A leucine on one of the target's loops lay at the heart of this site, with lysines and glutamates around it. The target was an archaeal HEPN domain-containing protein, and the binder was a nanobody.

Target: MDIEECYSKGFIRKTSIDKELMKSLVKMSESKIIAINSAKIDEITISAYVSMAYDALREILEAICIGKGYKVTSHQCIGELLKTITLNFEYVEFDRMRYIRNGINYYGKEIDLEQGKELLQKILALRVKIKERELKN

Starting nanobody: QVQLVEYGGGSVQAGGYLRLSCVASGSNVIIDEGGWYRQAPGKERELVASIDNLGNTYYADSVKGRFTISRDNAKNTVYLQMNSLKPEDTAVYYCAAVIGGEYFAIYWGQGTQVTVSS

Here is the predicted structure of the unmutated complex.
């Protein structure tokens, strides 16, 4: 789905900046990080924590979109939009993470524990990098 | 309507320097992020440097320590000082700016050629 389709289907809307929603999204993201950092991760739990880490990243990305005047309701359209409203967005990396997470959630694909741990760390690292770059105090 | 125009491209010997400038024009232009991309023949366009509205900078590894990005908000201008130029810096350099208002969007310049001879 390209950016034009994202707009025409209503997945991206221009809106007023909502600082309270931005703050809430950041807090929700931080809560997930606290939970992940306290977790014992094994073959049984790895998929849940990968999904939680992805959601924590998505909440940061959604907060950035809100702060730039956009409401986005599709995970694919978040990436398409960020390519058009910010420099140096890690689109390829994010789109791969979204693709893998969807494979787990919709197609029951298993993730190897070691590959899952690597992906988890990549998601967490990307989240920190983007948050510090785009959501400055 | 917003327009970005690049200045300062040209030819220089290896070890030389150039200073690029990018001037944004239009009604109520506010640059949120400014940046420079480059595209060498047969290669993909790459981000070289960027600067945000707080002055935080990014540099590609290939240019760290040699290139400096800066901005002048009063003139709506973003600068790229390119020192210690190498033949591998030869490319078309494109200004890009995230310009805000009710909404933010990236705008692009037409590009300026930089050629570095041995």
């Amino acid at each position: 789905m390209d950016i034009e389709e994202c707009y025409s289907k209503g997945f991206i809307r221009k809106t007023s900046i909502d600082k309270e929603l931005m703050k809430s999204l950041v807090k929700m993201s931080e809560s997930k990080i606290i939970a992940i950092n306290s977790a014992k991760i094994d073959e049984i739990t790895i998929s849940a924590y990968v999904s939680m880490a992805y959601d924590a990243l998505r909440e940061i990305l959604e907060a950035i979109c809100i702060g730039k005047g956009y409401k986005v309701t599709s995970h694919q359209c978040i990436g398409e939009l960020l390519k058009t409203i910010t420099l140096n967005f890690e689109y390829v990396e994010f789109d791969r993470m979204r693709y893998i997470r969807n494979g787990i959630n919709y197609y029951g694909k298993e993730i190897d524990l070691e590959q899952g741990k690597e992906l988890l760390q990549k998601i967490l690292a990307l989240r920190v990098k983007i948050k510090e770059r785009e959501l400055k105090n | 309507q917003v327009q970005l125009v690049e200045y300062g491209g040209g030819s220089v010997q290896a070890g030389g320097y150039l200073r690029l400038s990018c001037v944004a024009s239009g009604s109520n232009v506010i640059i949120d992020e400014g940046g420079w991309y480059r595209q060498a023949p047969g290669k993909e366009r790459e981000l070289v440097a960027s600067i945000d509205n707080l002055g935080n900078t990014y540099y590609a590894d290939s240019v760290k320590g040699r290139f400096t990005i800066s901005r002048d908000n009063a003139k709506n201008t973003v600068y790229l000082q390119m020192n210690s130029l190498k033949p591998e810096d030869t490319a078309v350099y494109y200004c890009a700016a995230v310009i805000g208002g009710e909404y933010f969007a990236i705008y692009w310049g037409q590009g300026t050629q930089v050629t570095v001879s041995s």

Every structure and outcome here was a computer prediction, not a measurement. Residues are numbered sequentially along each chain, not by an antibody scheme.

At the start, the nanobody's Glu33, Val98 and Ile106 gathered around that leucine, Leu87. Its Asp32 and Asp52 formed salt bridges with the target's Lys68 and Lys136, while its Tyr103 and Phe104 met the strand carrying Tyr70. Each mutant was compared with the reference, the best design up to that point.

## G35I, V98N and I106Y

Together, these swaps were predicted to diminish binding. The nanobody's Gly35 had grazed Leu87, and its Val98 and Ile106 had covered the target's Ile85 to Leu87. The mutant had no reliable pose. Added bulk or lost hydrophobic contact could have been responsible.

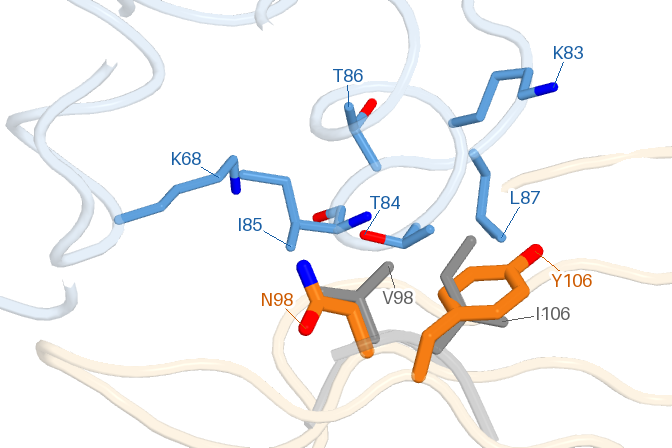
I106Y and V98N are overlaid on the earlier pose near Thr84 to Leu87, with old side chains gray, new ones orange and target residues blue. Each close-up shows one of several predicted models, with close polar atoms joined by dashes; the discussion ignores those that don't recur across predictions.

## Y103Q

Y103Q, in CDR3, was predicted to be harmful. The tyrosine had rested against the target's Lys14, Gly69 and Tyr70, and with glutamine no convincing complex emerged. A smaller, neutral amide probably could not replace the ring's broad surface.

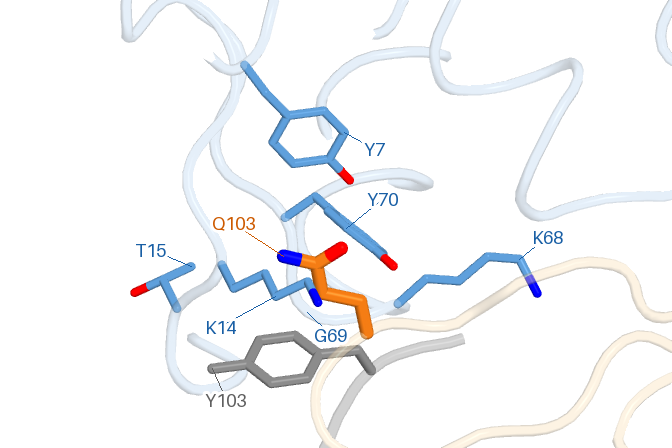
Y103Q is overlaid on the earlier pose near Lys14, Gly69 and Tyr70.

## D52N and L54Q

This CDR2 pair was predicted to boost binding, and became the reference. Both old side chains had leaned on the target's Lys136. Now Asn52 and Gln54 hydrogen-bonded to the backbone at Glu134 and Lys136, respectively, as amides readily do.

The pose also shifted. The nanobody's Glu33 gained a salt bridge with Lys68 and its Tyr103 reached Tyr7, while Phe104 and Ile106 lost backbone hydrogen bonds to Lys68 and Thr84. Neither swap could be credited alone.

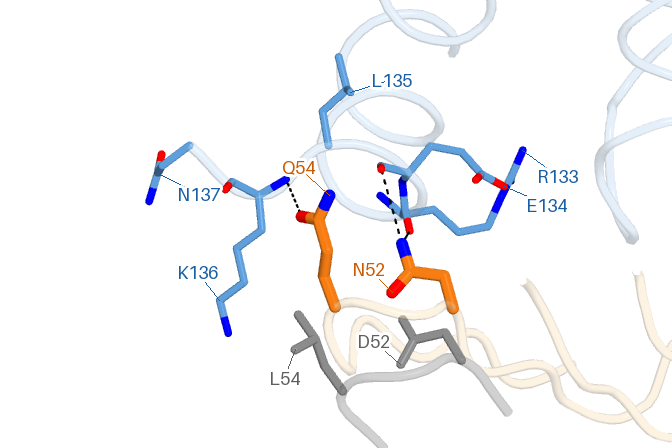
D52N and L54Q are shown beside Arg133 to Asn137.

## G35L

G35L was predicted to diminish binding sharply. The glycine had only brushed the target's Leu87, and leucine left no dependable pose. What looked like a gap to fill may have had no room for a side chain.

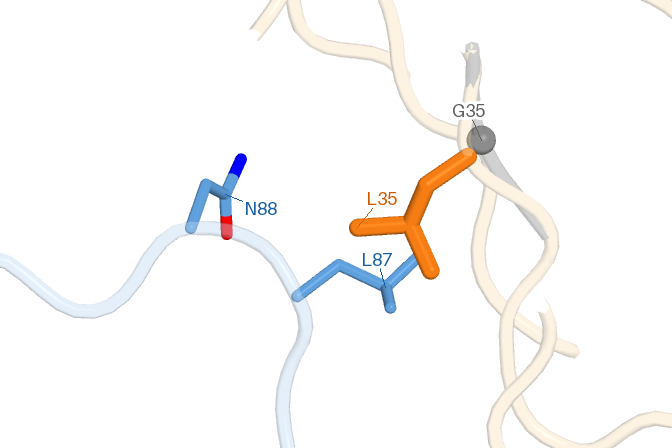
G35L is overlaid on the earlier pose near Leu87 and Asn88.

## G35N

G35N was likewise predicted to be very harmful. The light touch on Leu87 again gave way to an uncertain pose. With polar and hydrophobic replacements faring alike, size or glycine's backbone freedom seemed the likelier issue.

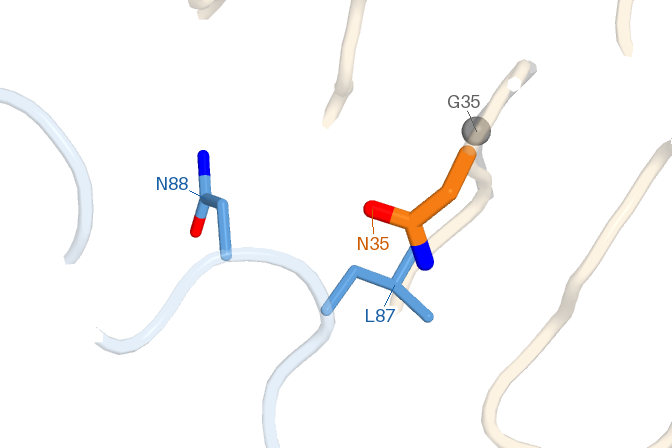
G35N is overlaid on the earlier pose near Leu87 and Asn88.

## Y103R

Y103R was predicted to be helpful and was carried forward. The tyrosine had touched the target's Tyr7, Lys14 and Tyr70. Arginine kept Tyr7 and added a salt bridge with Glu4. Its flat, charged tip plausibly offered both a packing surface and a partner for the acid, a combination glutamine lacked.

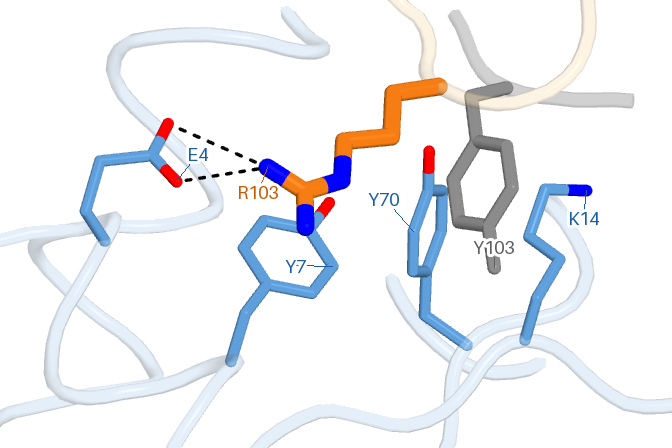
Y103R is shown with Glu4, Tyr7, Lys14 and Tyr70.

## E33G, G35L and F104Y

These three were predicted to diminish binding greatly. The nanobody's Glu33 had linked Lys68 to the Leu87 loop, and its Phe104 had nestled among Lys14, Lys68, Tyr70 and Ile85. No trustworthy pose remained. G35L had been damaging alone, so the other swaps could not be judged.

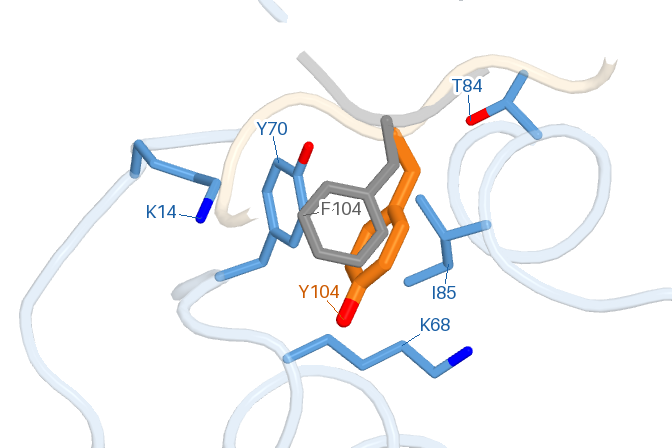
F104Y is overlaid on the earlier pose near Lys14, Lys68, Tyr70 and Ile85.

## D32E

D32E, in CDR1, was predicted to be very harmful. Aspartate had paired with the target's Lys68, but glutamate found no steady partner. The nanobody's Glu33 also lost Lys68 and Thr86, and its Asn52 lost Glu134. The charge was unchanged, so side-chain length apparently mattered.

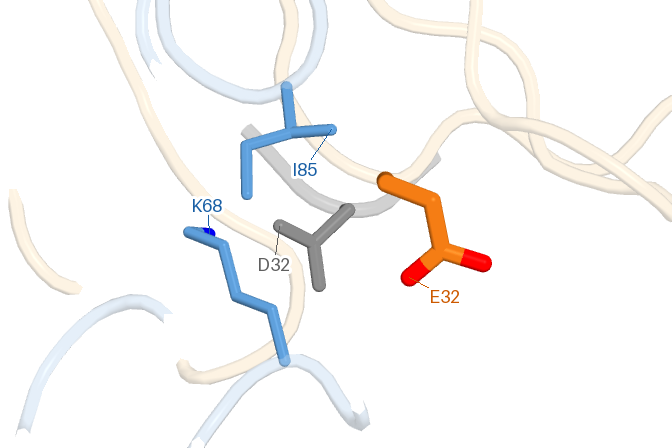
D32E is shown with Lys68 and Ile85.

## G100A

G100A was predicted to boost binding, giving a new reference. Neither glycine nor alanine steadily touched the target, and the nanobody's Gln54 stopped packing on Lys136. The contacts did not explain the gain, though alanine might have stiffened CDR3.

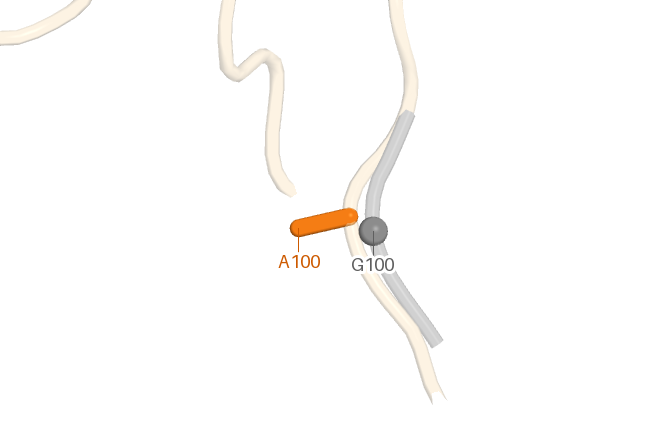
G100A is shown with no target residue close enough to draw.

## N56Q, Y58I and V98Y

This combination was predicted to diminish binding severely. The nanobody's Asn56 had hydrogen-bonded to the backbone of Glu132, its Tyr58 had lain against Arg133, and its Val98 against Ile85 to Leu87. The mutant could not be placed with confidence, and the blame could not be divided.

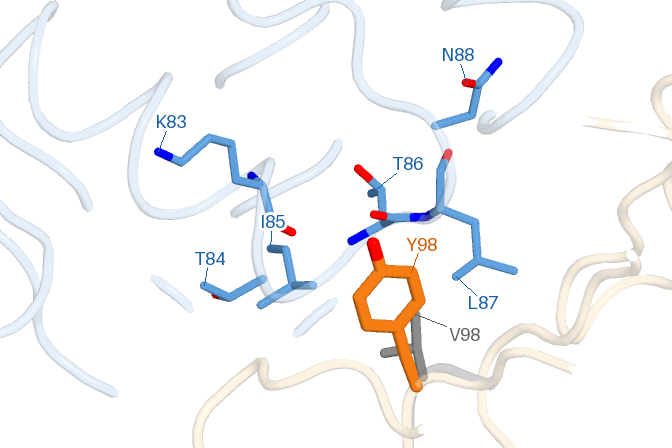
V98Y is overlaid on the earlier pose near Ile85, Thr86 and Leu87.

## R103Y and I106L

These swaps were predicted to be very harmful. The restored tyrosine met the target's Lys14 instead of Glu4 and Tyr7. Leucine merely skimmed Thr84 and Leu87, where isoleucine had packed, and the nanobody's Phe104 lost Lys14. The missing salt bridge and looser fit may both have contributed.

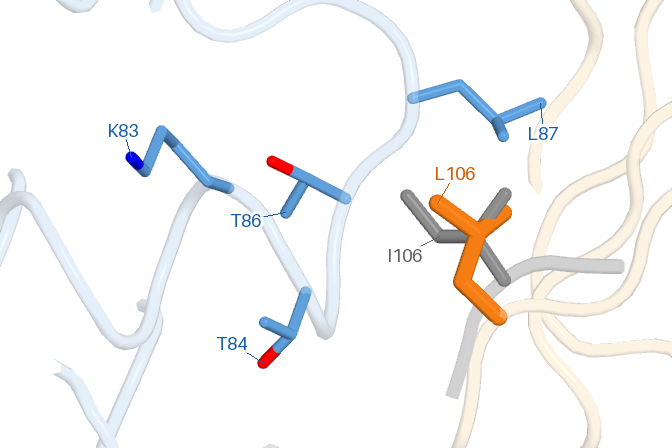
I106L is shown with Lys83, Thr84, Thr86 and Leu87.

## E33M and R103I

This pair was predicted to diminish binding markedly. The nanobody's Glu33 and Arg103 had formed salt bridges with Lys68 and Glu4, which hydrophobic replacements could not do. No credible pose was found, although E33M had also removed a like charge near the target's Glu134.

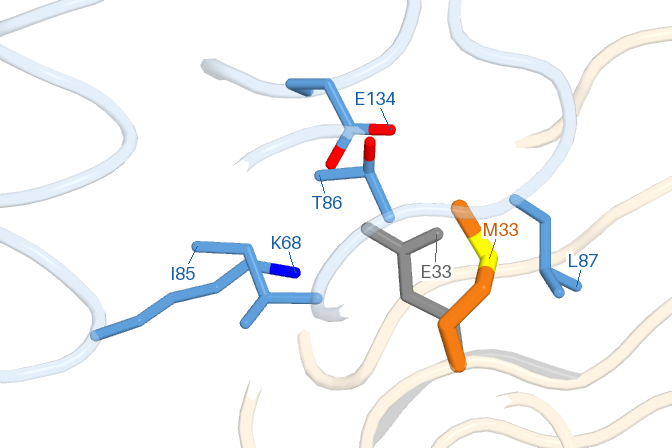
E33M is overlaid on the earlier pose near Lys68, Leu87 and Glu134.

## S50T, Q54D and Y58T

These CDR2 swaps were predicted to be helpful, and all entered the reference. Thr50 packed against the target's Leu87, which serine had only grazed, perhaps thanks to its extra methyl. Asp54 settled against Lys136, where glutamine no longer packed, placing an acid near a base. Thr58 kept tyrosine's contact with Arg133, while Asn56 let go of Lys136. No swap was isolated as the cause.

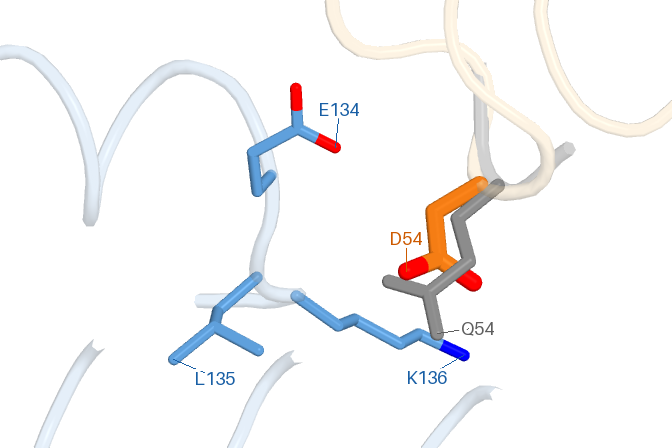
Q54D is shown with Glu134, Leu135 and Lys136.

## E102D

E102D was predicted to diminish binding steeply. Glutamate had hardly touched the target's Lys14 and Tyr70, and the new residue gained a backbone hydrogen bond with Tyr70. However, the nanobody's Glu33 lost Lys68 and Thr86, and its Asn56 lost Glu132. Those distant losses seemingly outweighed the local gain.

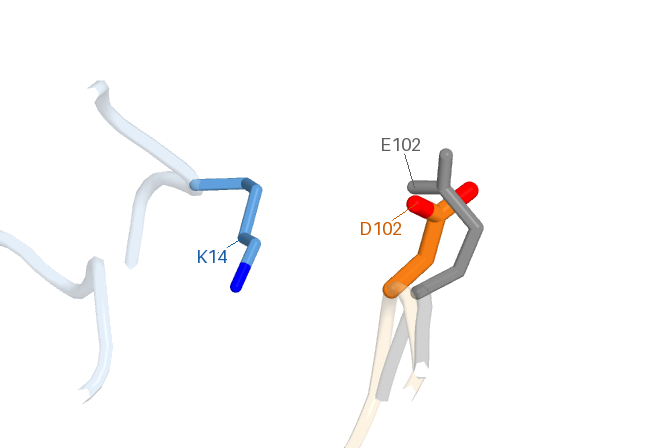
E102D is shown with Lys14.

## V98Y

On its own, V98Y was predicted to be very harmful. Valine had fitted against the target's Ile85, Thr86 and Leu87, whereas tyrosine yielded no reliable pose. The ring was probably too large, and could alone have accounted for the earlier result with N56Q and Y58I.

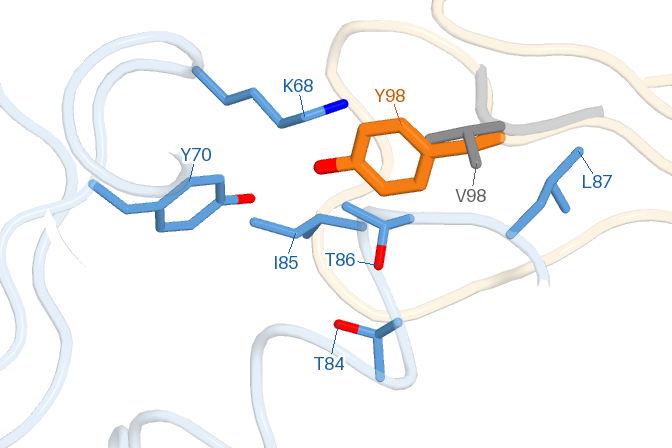
V98Y is overlaid on the earlier pose near Ile85, Thr86 and Leu87.

## G101D

G101D was predicted to diminish binding greatly. Both glycine and aspartate only brushed the target's Lys14, so the contacts offered no explanation. CDR3 may have needed glycine's flexibility here.

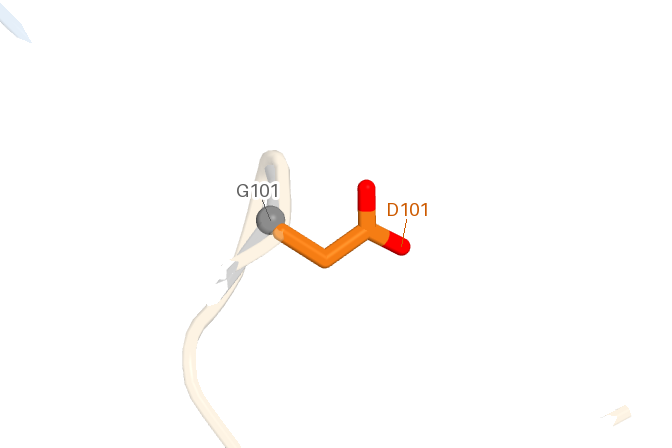
G101D is shown with no target residue close enough to draw.

## D32H, N56R and E102D

This set was predicted to be very harmful. His32 made a hydrogen bond to the target's Lys68 in place of the salt bridge. Arg56 kept asparagine's backbone bonds to Glu132 and Leu135, and Asp102, like glutamate, made only glancing contact. The nanobody's Glu33 again lost Lys68 and Thr86, and its Asn52 lost Glu134. E102D had been costly alone, leaving the others' share unclear.

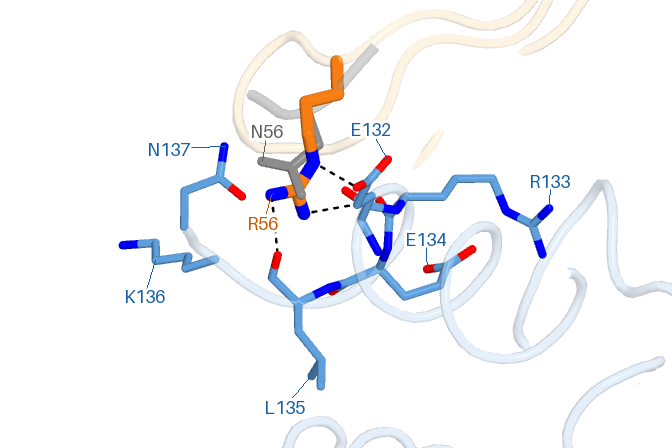
N56R is shown beside Glu132 to Asn137.

## What the target wanted

The best design carried S50T, D52N, L54D, Y58T, G100A and Y103R. It was predicted to bind far better than the start, with a confidently modelled interface.

Its sequence: QVQLVEYGGGSVQAGGYLRLSCVASGSNVIIDEGGWYRQAPGKERELVATINNDGNTTYADSVKGRFTISRDNAKNTVYLQMNSLKPEDTAVYYCAAVIAGERFAIYWGQGTQVTVSS

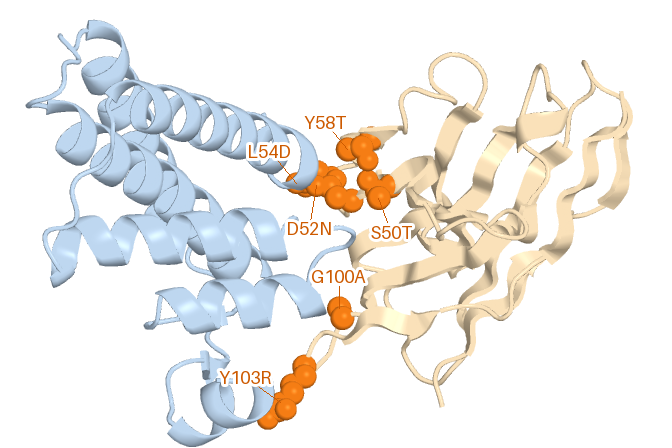
The whole final complex is shown with the target pale blue, the binder pale orange and side chains differing from the start as orange spheres.

The predictions favored compact side chains around the target's Leu87, namely the nanobody's Val98, Ile106 and Thr50, with glycine at 35. They favored the acids Asp32 and Glu33 facing Lys68, and Arg103 reaching Glu4 and Tyr7. Phe104 supplied a ring beside Tyr70. In CDR2, small polar residues suited the target's Glu132 to Lys136, with Asn52 and Asn56 bonding to its backbone. Much of the CDR2 evidence came from combined swaps.

The predictions argued against larger residues at the nanobody's position 35, tyrosine at 98, aspartate at 101 and glutamine at 103. Even lengthening Asp32 or shortening Glu102 was costly, so keeping the charge was not enough to preserve the modelled fit.